# Mutations in a minibinder against tRNA (adenine(22)-N(1))-methyltransferase

The target was tRNA (adenine(22)-N(1))-methyltransferase from Eubacteriales.

Target sequence: MNGASDFSLDNRLALCADFVRDGAKVADIGTDHAYLPVWLCRIGRCDTAIAADINPLPLERGIETINNSGLNNRIEARLSNGLEKISGDEADDIVIAGMGGELISQIIENWEFSKDRSKHFILQPMTKSEELMRWLFANGFSVIKRDCCTAANKCYTVILAEYSGEVRTVSESDLYLYGLDPKNNPMHRRFIEGCVRRLLKQAKGNPVCAETARILEESFK

Starting binder sequence: MEIKDLSGWSKEQLEAELAKVQAQYSRMIKAFMNGKSPDSVEEMVQKVRQYNKYIDLIEEALEAA

In silico complex, binder last:
């Protein structure tokens, strides 16, 4: 089955694309096959894009995708460890998807242009979304919106953040809930239910996890 | 593409439908990305949403099977 071996755009990437501003210069960090930047350019959302990856082999596959699309003069493949090779004037919207929440935080922290109010960060953590949220609030980033989706029978969250300069401490429960409405949105509920299951496994000997799980359970009633 | 009612489907039927739909989706997306699709942007965005919705339903049914 030729089509099954060449899956190109799942719900997770499609949701990230929905968060990209019309007319933005986009950098897709950890692009793998460059499906997202090709999609964004093909639908007319972005005029130009950078497809960045730390690994040469995924990047070679991305170059092939870009070449086959005919978008070589609009999309640049770039070998980069996170944002290290991306200058501030090259990107308005930065997509960081398919990574753990702590790595995402580190990539943003290490980029000298991240504290620029014009930048949008579109973030899809594979794990530890609450630690990413903690880092964002502690470092002057505001969460503009969040949504959730399923892909391969797992539920993920996508976070839109921008630098505002407002540093704040939020409750443990808000690290999970901020920007979501699990009472009225079944997909947000599914994501929060997954968080509850993980917290309850951690709750033995950890009353903060137990209390957080209880609050999250109340959020979708 | 039409989202089918999966009630009563066996695991084998669901697996076959998933593989078929994923292959159709992959071909559709590749054609569009390569500039070879007759669909407008609006039509393609709707189809992406419909395919992903149906794939989610099939995968959910497989988990329950």
């Amino acid at each position: 089955m030729n089509g099954a071996s060449d899956f190109s755009l799942d719900n997770r990437l499609a949701l990230c694309a929905d968060f990209v501003r019309d007319g933005a210069k986009v950098a897709d960090i950890g692009t793998d096959h460059a499906y997202l930047p090709v999609w964004l350019c093909r639908i007319g959302r972005c005029d130009t894009a950078i497809a960045a990856d730390i690994n040469p082999l995924p990047l070679e596959r991305g170059i092939e995708t870009i070449n086959n699309s005919g978008l070589n003069n609009r999309i640049e493949a770039r070998l980069s460890n996170g944002l290290e090779k991306i200058s501030g004037d090259e990107a308005d919207d930065i997509v960081i998807a398919g990574m753990g929440g702590e790595l995402i935080s580190q990539i943003i922290e290490n980029w000298e242009f991240s504290k620029d109010r014009s930048k949008h960060f579109i973030l899809q953590p594979m794990t530890k979304s609450e630690e990413l949220m903690r880092w964002l609030f502690a470092n002057g980033f505001s969460v503009i919106k969040r949504d959730c989706c399923t892909a391969a029978n797992k539920c993920y969250t996508v976070i839109l953040a921008e630098y505002s300069g407002e540093v704040r401490t939020v409750s443990e429960s808000d690290l999970y809930l901020y920007g979501l409405d699990p009472k009225n949105n079944p997909m947000h509920r599914r994501f929060i239910e997954g968080c509850v299951r993980r917290l309850l496994k951690q709750a033995k000997g950890n009353p903060v996890c137990a209390e957080t799980a209880r609050i999250l359970e109340e959020s979708f009633k | 593409m039409e989202i089918k009612d999966l009630s009563g489907w066996s695991k084998e039927q669901l697996e076959a439908e998933l593989a078929k739909v994923q292959a159709q989706y992959s071909r559709m997306i590749k054609a569009f990305m390569n500039g070879k699709s007759p669909d407008s942007v609006e039509e393609m965005v709707q189809k992406v949403r419909q395919y992903n919705k149906y794939i989610d339903l099939i995968e959910e049914a497989l988990e329950a099977a």

All structures and outcomes described here were computed, and none was measured.

## 1. Alanine 19 to tyrosine

The first mutant changed binder alanine 19, in the first helix, to tyrosine. The alanine had no lasting contact with the target. Relative to the starting design, the modelled interface deteriorated. Tyr19 found no stable partner either, and in the second helix binder Glu59 stopped packing against target Asn153. These contacts did not clearly explain the decline, and the starting design was retained.

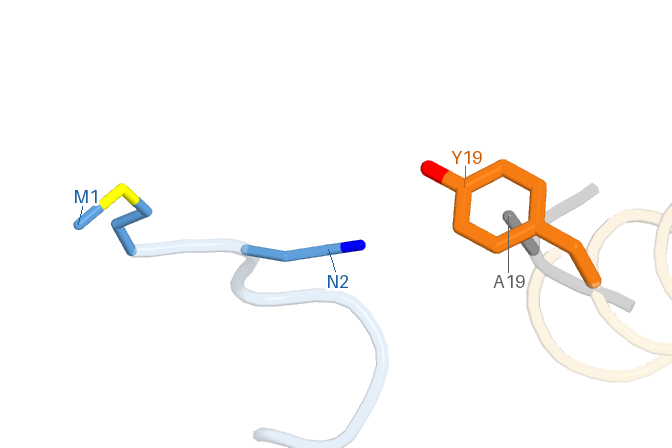
Binder alanine 19 to tyrosine near target Met1 and Asn2, with the old side chain in gray, the new one in orange and target residues in blue. Here and below, any dashes link polar atoms that lie close in one sampled model; the text goes by what most predictions agree on, which may be fewer bonds.

## 2. Asparagine 34 to phenylalanine

Binder asparagine 34, which rested against target Asn68 from the first helix, was replaced by phenylalanine. The mutation was predicted to boost binding. Phe34 kept the contact with Asn68 and also reached target Phe7 and Ser69, while binder Lys30 and Met33 came to lie against Phe7 as well. The ring probably helped bury this aromatic target residue in a nonpolar cluster, a role poorly suited to a small amide. This mutant became the best design so far.

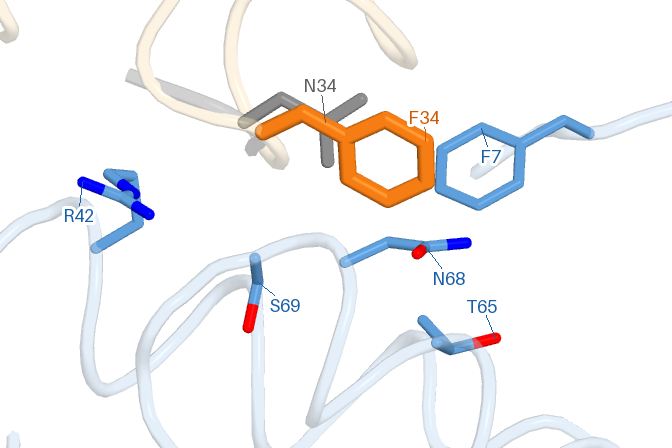
Binder asparagine 34 to phenylalanine, with target Phe7, Arg42, Thr65, Asn68 and Ser69.

## 3. Asparagine 52 to aspartate and aspartate 56 to histidine

Two mutations were combined in the binder's second helix: asparagine 52 to aspartate and aspartate 56 to histidine. Asn52 had hydrogen-bonded to the backbone of target Leu9 and lain against Asp10 and Asn11, and Asp56 had hydrogen-bonded to target Asn11 and Thr150.

The modelled interface deteriorated sharply, to the point that the binder could not be placed reliably. Aspartate at 52 lacks the amide's hydrogen-bond donor and would bring a negative charge close to target Asp10, while histidine at 56 differs from aspartate in both shape and charge. Either could have disrupted the polar network, and both were discarded.

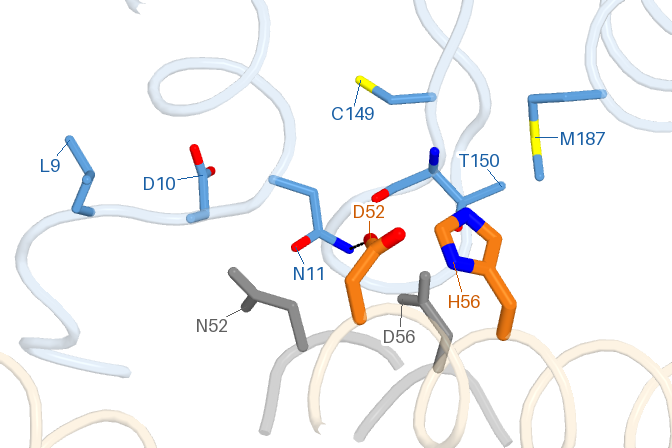
Binder aspartate 56 to histidine and asparagine 52 to aspartate, with target Leu9, Asp10, Asn11, Cys149, Thr150 and Met187.

## 4. Glutamine 22 to isoleucine and aspartate 56 to lysine

This mutant changed binder glutamine 22 to isoleucine and aspartate 56 to lysine. Gln22, in the first helix, had no persistent target partner, whereas Asp56 bonded to target Asn11 and Thr150. The pair was predicted to diminish binding greatly, and no dependable bound arrangement emerged. A long, positive lysine cannot accept hydrogen bonds as a carboxylate does, which made position 56 the likelier cause, although neither mutation was tested alone. Neither was kept.

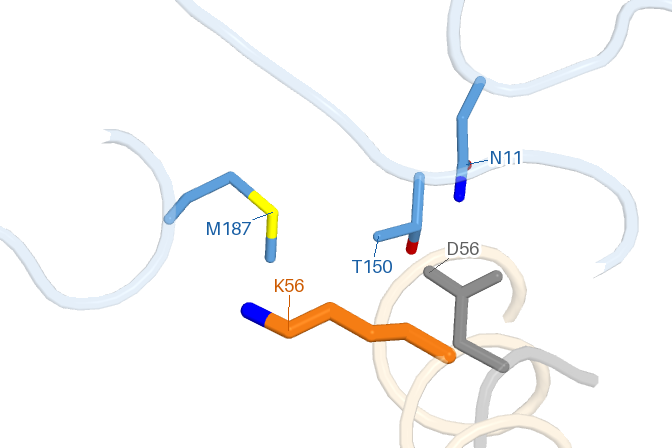
Binder aspartate 56 to lysine, with target Asn11, Thr150 and Met187.

## 5. Glutamate 60 to methionine

Binder glutamate 60, late in the second helix, was changed to methionine. In the best design so far it only grazed target Asn153, though in the starting design it had formed a salt bridge with target Arg190. A large deterioration of the modelled interface followed. Met60 lay against Arg190 but could not pair with its charge, suggesting that an acidic group mattered here more than nonpolar contact. Glu60 was retained.

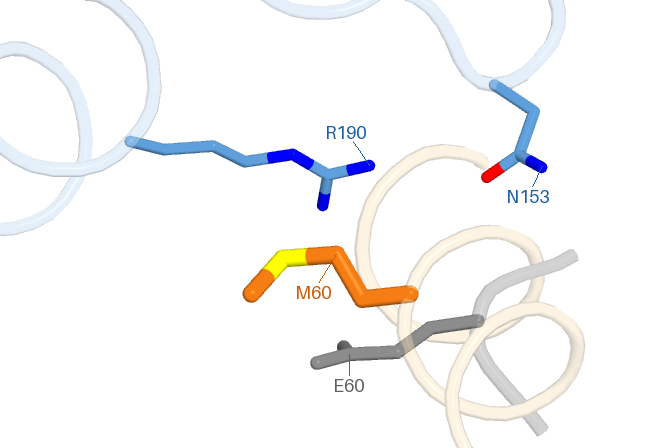
Binder glutamate 60 to methionine, with target Asn153 and Arg190.

## 6. Asparagine 52 to serine

Serine replaced binder asparagine 52, which had bonded to the backbone of target Leu9 and contacted Asp10 and Asn11. The prediction was for greatly diminished binding.

Ser52 hydrogen-bonded to Asn11 but no longer reached Leu9 or Asp10. Elsewhere, binder Val45, Asp56 and Glu59 gained contacts with target Ile43, Met187 and Thr150, respectively, while binder Phe34 lost target Phe7. Serine was probably too short to stand in for the amide, and the scattered changes suggested that the binder had shifted. The mutation was dropped.

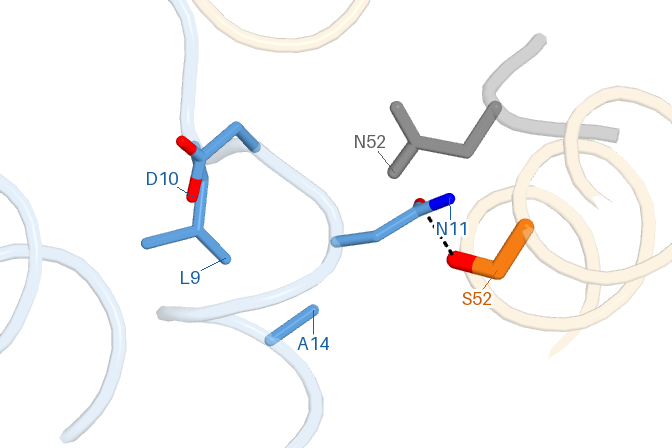
Binder asparagine 52 to serine, with target Leu9, Asp10, Asn11 and Ala14.

## 7. Glutamine 22 to arginine and methionine 33 to leucine

In the binder's first helix, glutamine 22 was changed to arginine and methionine 33 to leucine. Gln22 did not engage the target. Met33 lay against target Phe7, Val38 and Trp39, and its backbone hydrogen-bonded to Arg42.

The modelled interface was essentially unchanged. Arg22 found no regular partner. Leu33 touched Tyr35 in place of Phe7 and preserved the other interactions, and the backbone of binder Phe32 gained a hydrogen bond to Arg42. Leucine, being nonpolar and similar in size, appeared to fill much the same role as methionine. The best design so far stayed as it was.

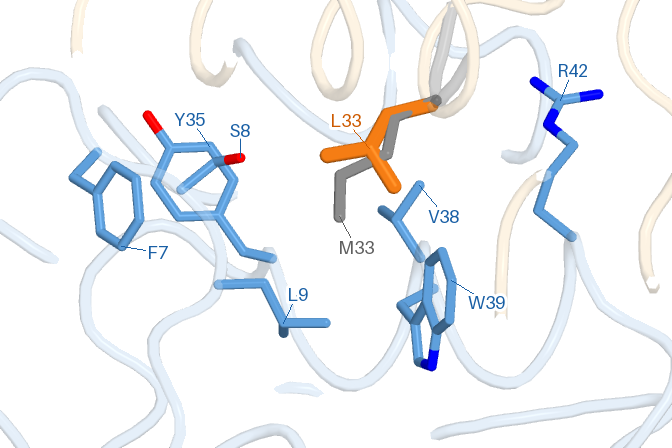
Binder methionine 33 to leucine, with target Phe7, Ser8, Leu9, Tyr35, Val38, Trp39 and Arg42.

## 8. Arginine 49 to phenylalanine

Binder arginine 49, in the second helix and in marginal contact with target Asp18, was mutated to phenylalanine. This change was predicted to diminish binding substantially. Phe49 made no sustained target contact, and binder Ile29 lost its packing against target Trp39. Removing a positive charge near Asp18 may have cost more than the faint contact implied. Arg49 was kept.

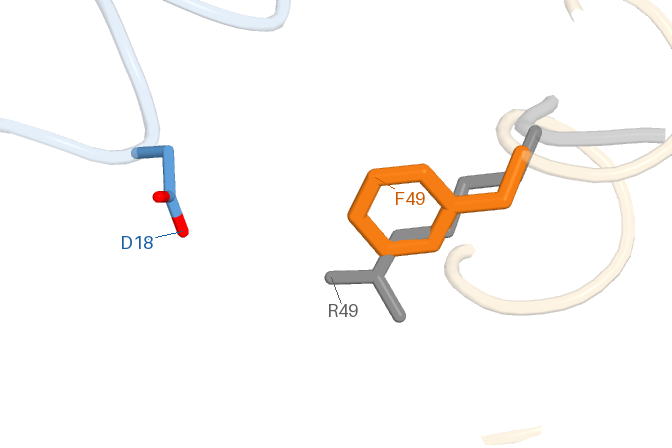
Binder arginine 49 to phenylalanine, with target Asp18.

## 9. Alanine 19 to methionine

Binder alanine 19, still without a target partner, was changed to methionine. The modelled interface deteriorated, and the mutation was not adopted. Like the earlier tyrosine, Met19 formed no lasting interaction, so the contacts offered no explanation.

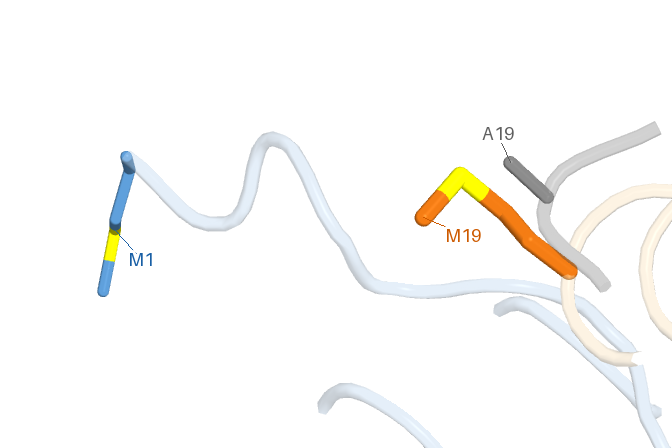
Binder alanine 19 to methionine, with target Met1.

## 10. Glutamine 22 to lysine and glutamate 60 to aspartate

This mutant paired binder glutamine 22 to lysine with glutamate 60 to aspartate. Gln22 had no stable target contact, and Glu60 only brushed target Asn153. Together, the mutations were predicted to boost binding.

Asp60 formed a salt bridge with target Arg190, while Lys22 showed no consistent contact in this model. The shorter acid may have held its charge in a better position, which would agree with the decline seen for uncharged methionine. The gain could not be assigned to one mutation, however, and both were carried forward in the new best design so far.

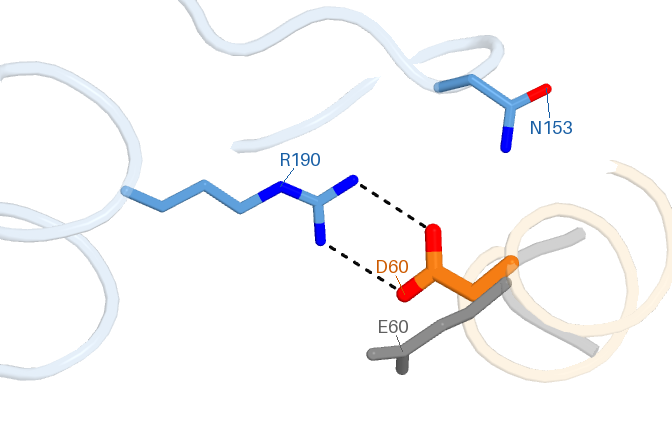
Binder glutamate 60 to aspartate, with target Asn153 and Arg190.

## 11. Methionine 33 to histidine

Histidine was introduced in place of binder methionine 33, which at this stage nestled among target Phe7, Tyr35, Val38 and Trp39 and bonded through its backbone to Arg42. The modelled interface deteriorated severely, leaving the binder's position uncertain. A rigid, polar ring was probably a poor match for a hydrophobic site that had accommodated methionine and leucine. Met33 remained.

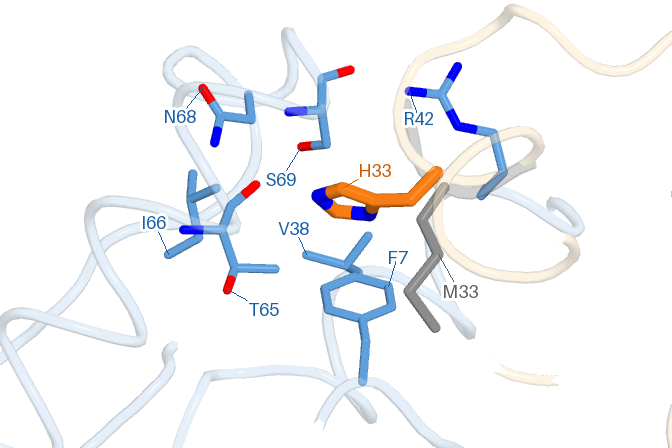
Binder methionine 33 to histidine, with the mutant overlaid on the earlier design's pose, beside target Phe7, Val38, Arg42, Thr65, Ile66, Asn68 and Ser69.

## 12. Tyrosine 25 to phenylalanine and phenylalanine 34 to asparagine

Binder tyrosine 25, in the first helix, was changed to phenylalanine, and phenylalanine 34 was returned to asparagine. Tyr25 had lain against target Leu9 and hydrogen-bonded to its backbone, and Phe34 had contacted target Phe7, Asn68 and Ser69. Binding was predicted to diminish markedly.

Phe25, lacking the hydroxyl, kept only a slight contact with Leu9, and Asn34 merely skimmed target Arg42, Asn68 and Ser69. Binder Ile29 and Lys30 lost target Trp39 and Phe7, respectively, and binder Glu59 lost a backbone hydrogen bond with target Asn153. The second mutant had already shown the value of Phe34, so the separate cost of removing the hydroxyl remained unknown. Both mutations were discarded.

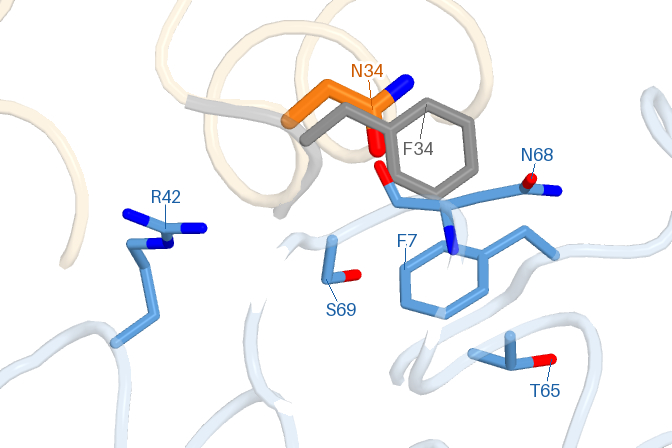
Binder phenylalanine 34 to asparagine, with target Phe7, Arg42, Thr65, Asn68 and Ser69.

## 13. Isoleucine 29 to phenylalanine

Binder isoleucine 29, which sat against target Phe7, Leu9 and Trp39 from the first helix, was mutated to phenylalanine. The modelled interface improved. Phe29 retained those partners and added target Ser8, although binder Tyr25 no longer packed against Leu9. The broader ring probably filled the space between the target's N-terminal loop and Trp39 more completely. This mutant became the best design so far.

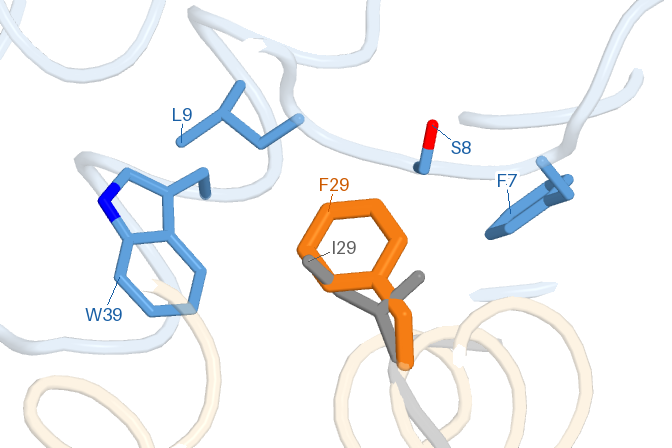
Binder isoleucine 29 to phenylalanine, with target Phe7, Ser8, Leu9 and Trp39.

## 14. Valine 48 to asparagine

Asparagine replaced binder valine 48, a second-helix residue touching target Trp39. Predicted binding stayed about the same.

Asn48 remained against Trp39 and added a hydrogen bond to the backbone of target Leu9. Binder Phe29 and Asp56 gained packing with target Tyr35 and Thr150, but binder Met33, Phe34 and Met44 lost target Phe7, Ser69 and Trp39, respectively. The gains and losses appeared to cancel, and Val48 was retained.

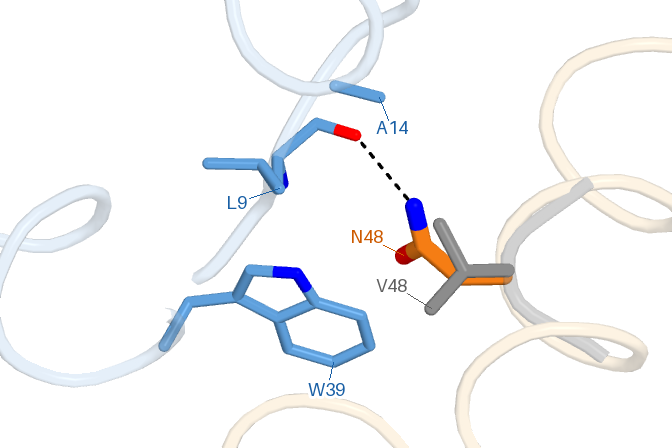
Binder valine 48 to asparagine, with target Leu9, Ala14 and Trp39.

## 15. Methionine 33 to tyrosine

Binder methionine 33 was changed to tyrosine. The methionine had contacted target Phe7, Tyr35, Val38 and Trp39, with a backbone hydrogen bond to Arg42. The modelled interface deteriorated considerably.

Tyr33 kept most of these interactions, reached target Thr65 and Ser69, and hydrogen-bonded to Thr65 and the backbone of target His33. Binder Phe29 also gained target Tyr35. However, Tyr33 did not touch Trp39, which both methionine and leucine had done. As with histidine, a stiff ring bearing a polar group seemed to fit poorly, here despite the extra hydrogen bonds. The mutation was not kept.

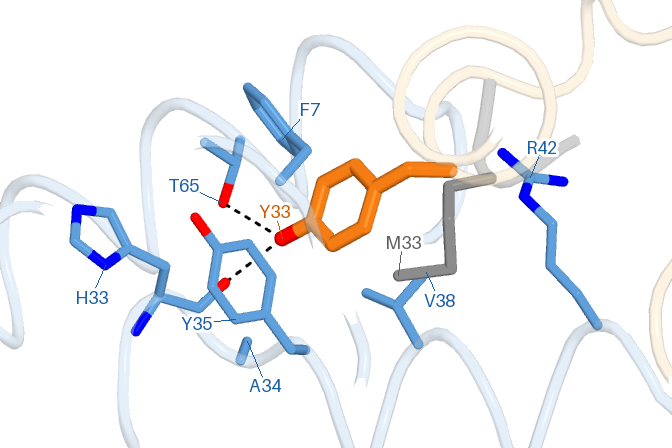
Binder methionine 33 to tyrosine, with target Phe7, His33, Ala34, Tyr35, Val38, Arg42 and Thr65.

## The final design and what the target favored

The best design overall was mutant 13, which carried glutamine 22 to lysine, isoleucine 29 to phenylalanine, asparagine 34 to phenylalanine and glutamate 60 to aspartate. Its interface was modelled with confidence and was greatly improved over that of the starting design.

Final binder sequence: MEIKDLSGWSKEQLEAELAKVKAQYSRMFKAFMFGKSPDSVEEMVQKVRQYNKYIDLIEDALEAA

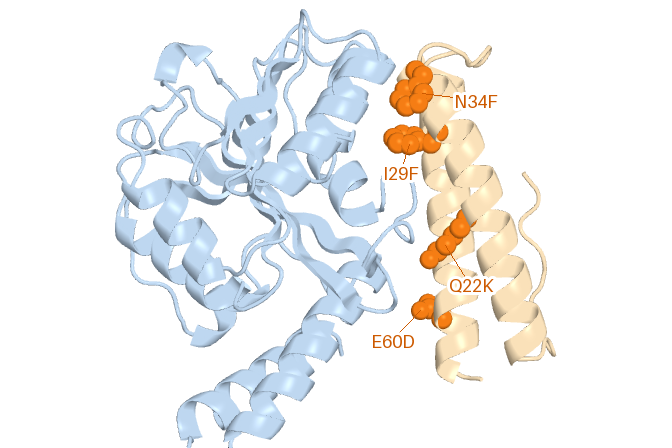
The whole final complex, with the target in pale blue, the binder in pale orange and the side chains that differ from the start as orange spheres.

The predictions favored nonpolar coverage of the target surface around Phe7, Leu9 and Trp39. Phenylalanine was preferred at binder positions 29 and 34, whereas position 33 suited an aliphatic chain such as methionine or leucine. Binder Phe32, Val41, Met44, Val45 and Val48 covered target Trp39 and Ile43, and of these only position 48 was varied, tolerating asparagine.

Beside this patch, the predictions favored closely matched polar groups. Binder Asn52 and Tyr25 bonded to the backbone of target Leu9, and binder Asp56 to target Asn11 and Thr150, although the tyrosine and aspartate were only changed alongside other residues. The preferred charges were an acid at binder position 60 opposite target Arg190 and arginine at 49 opposite target Asp18, both forming salt bridges in the final model. There, binder Lys22 also paired with target Asp6, but its own contribution was not isolated.

The predictions argued against polar rings at binder position 33, shortening Asn52, replacing Asp56 with histidine or lysine, hydrophobic replacements at 49 or 60, and larger side chains at 19. Added hydrogen bonds did not improve the modelled interface when they came at the expense of packing against Phe7 or Trp39.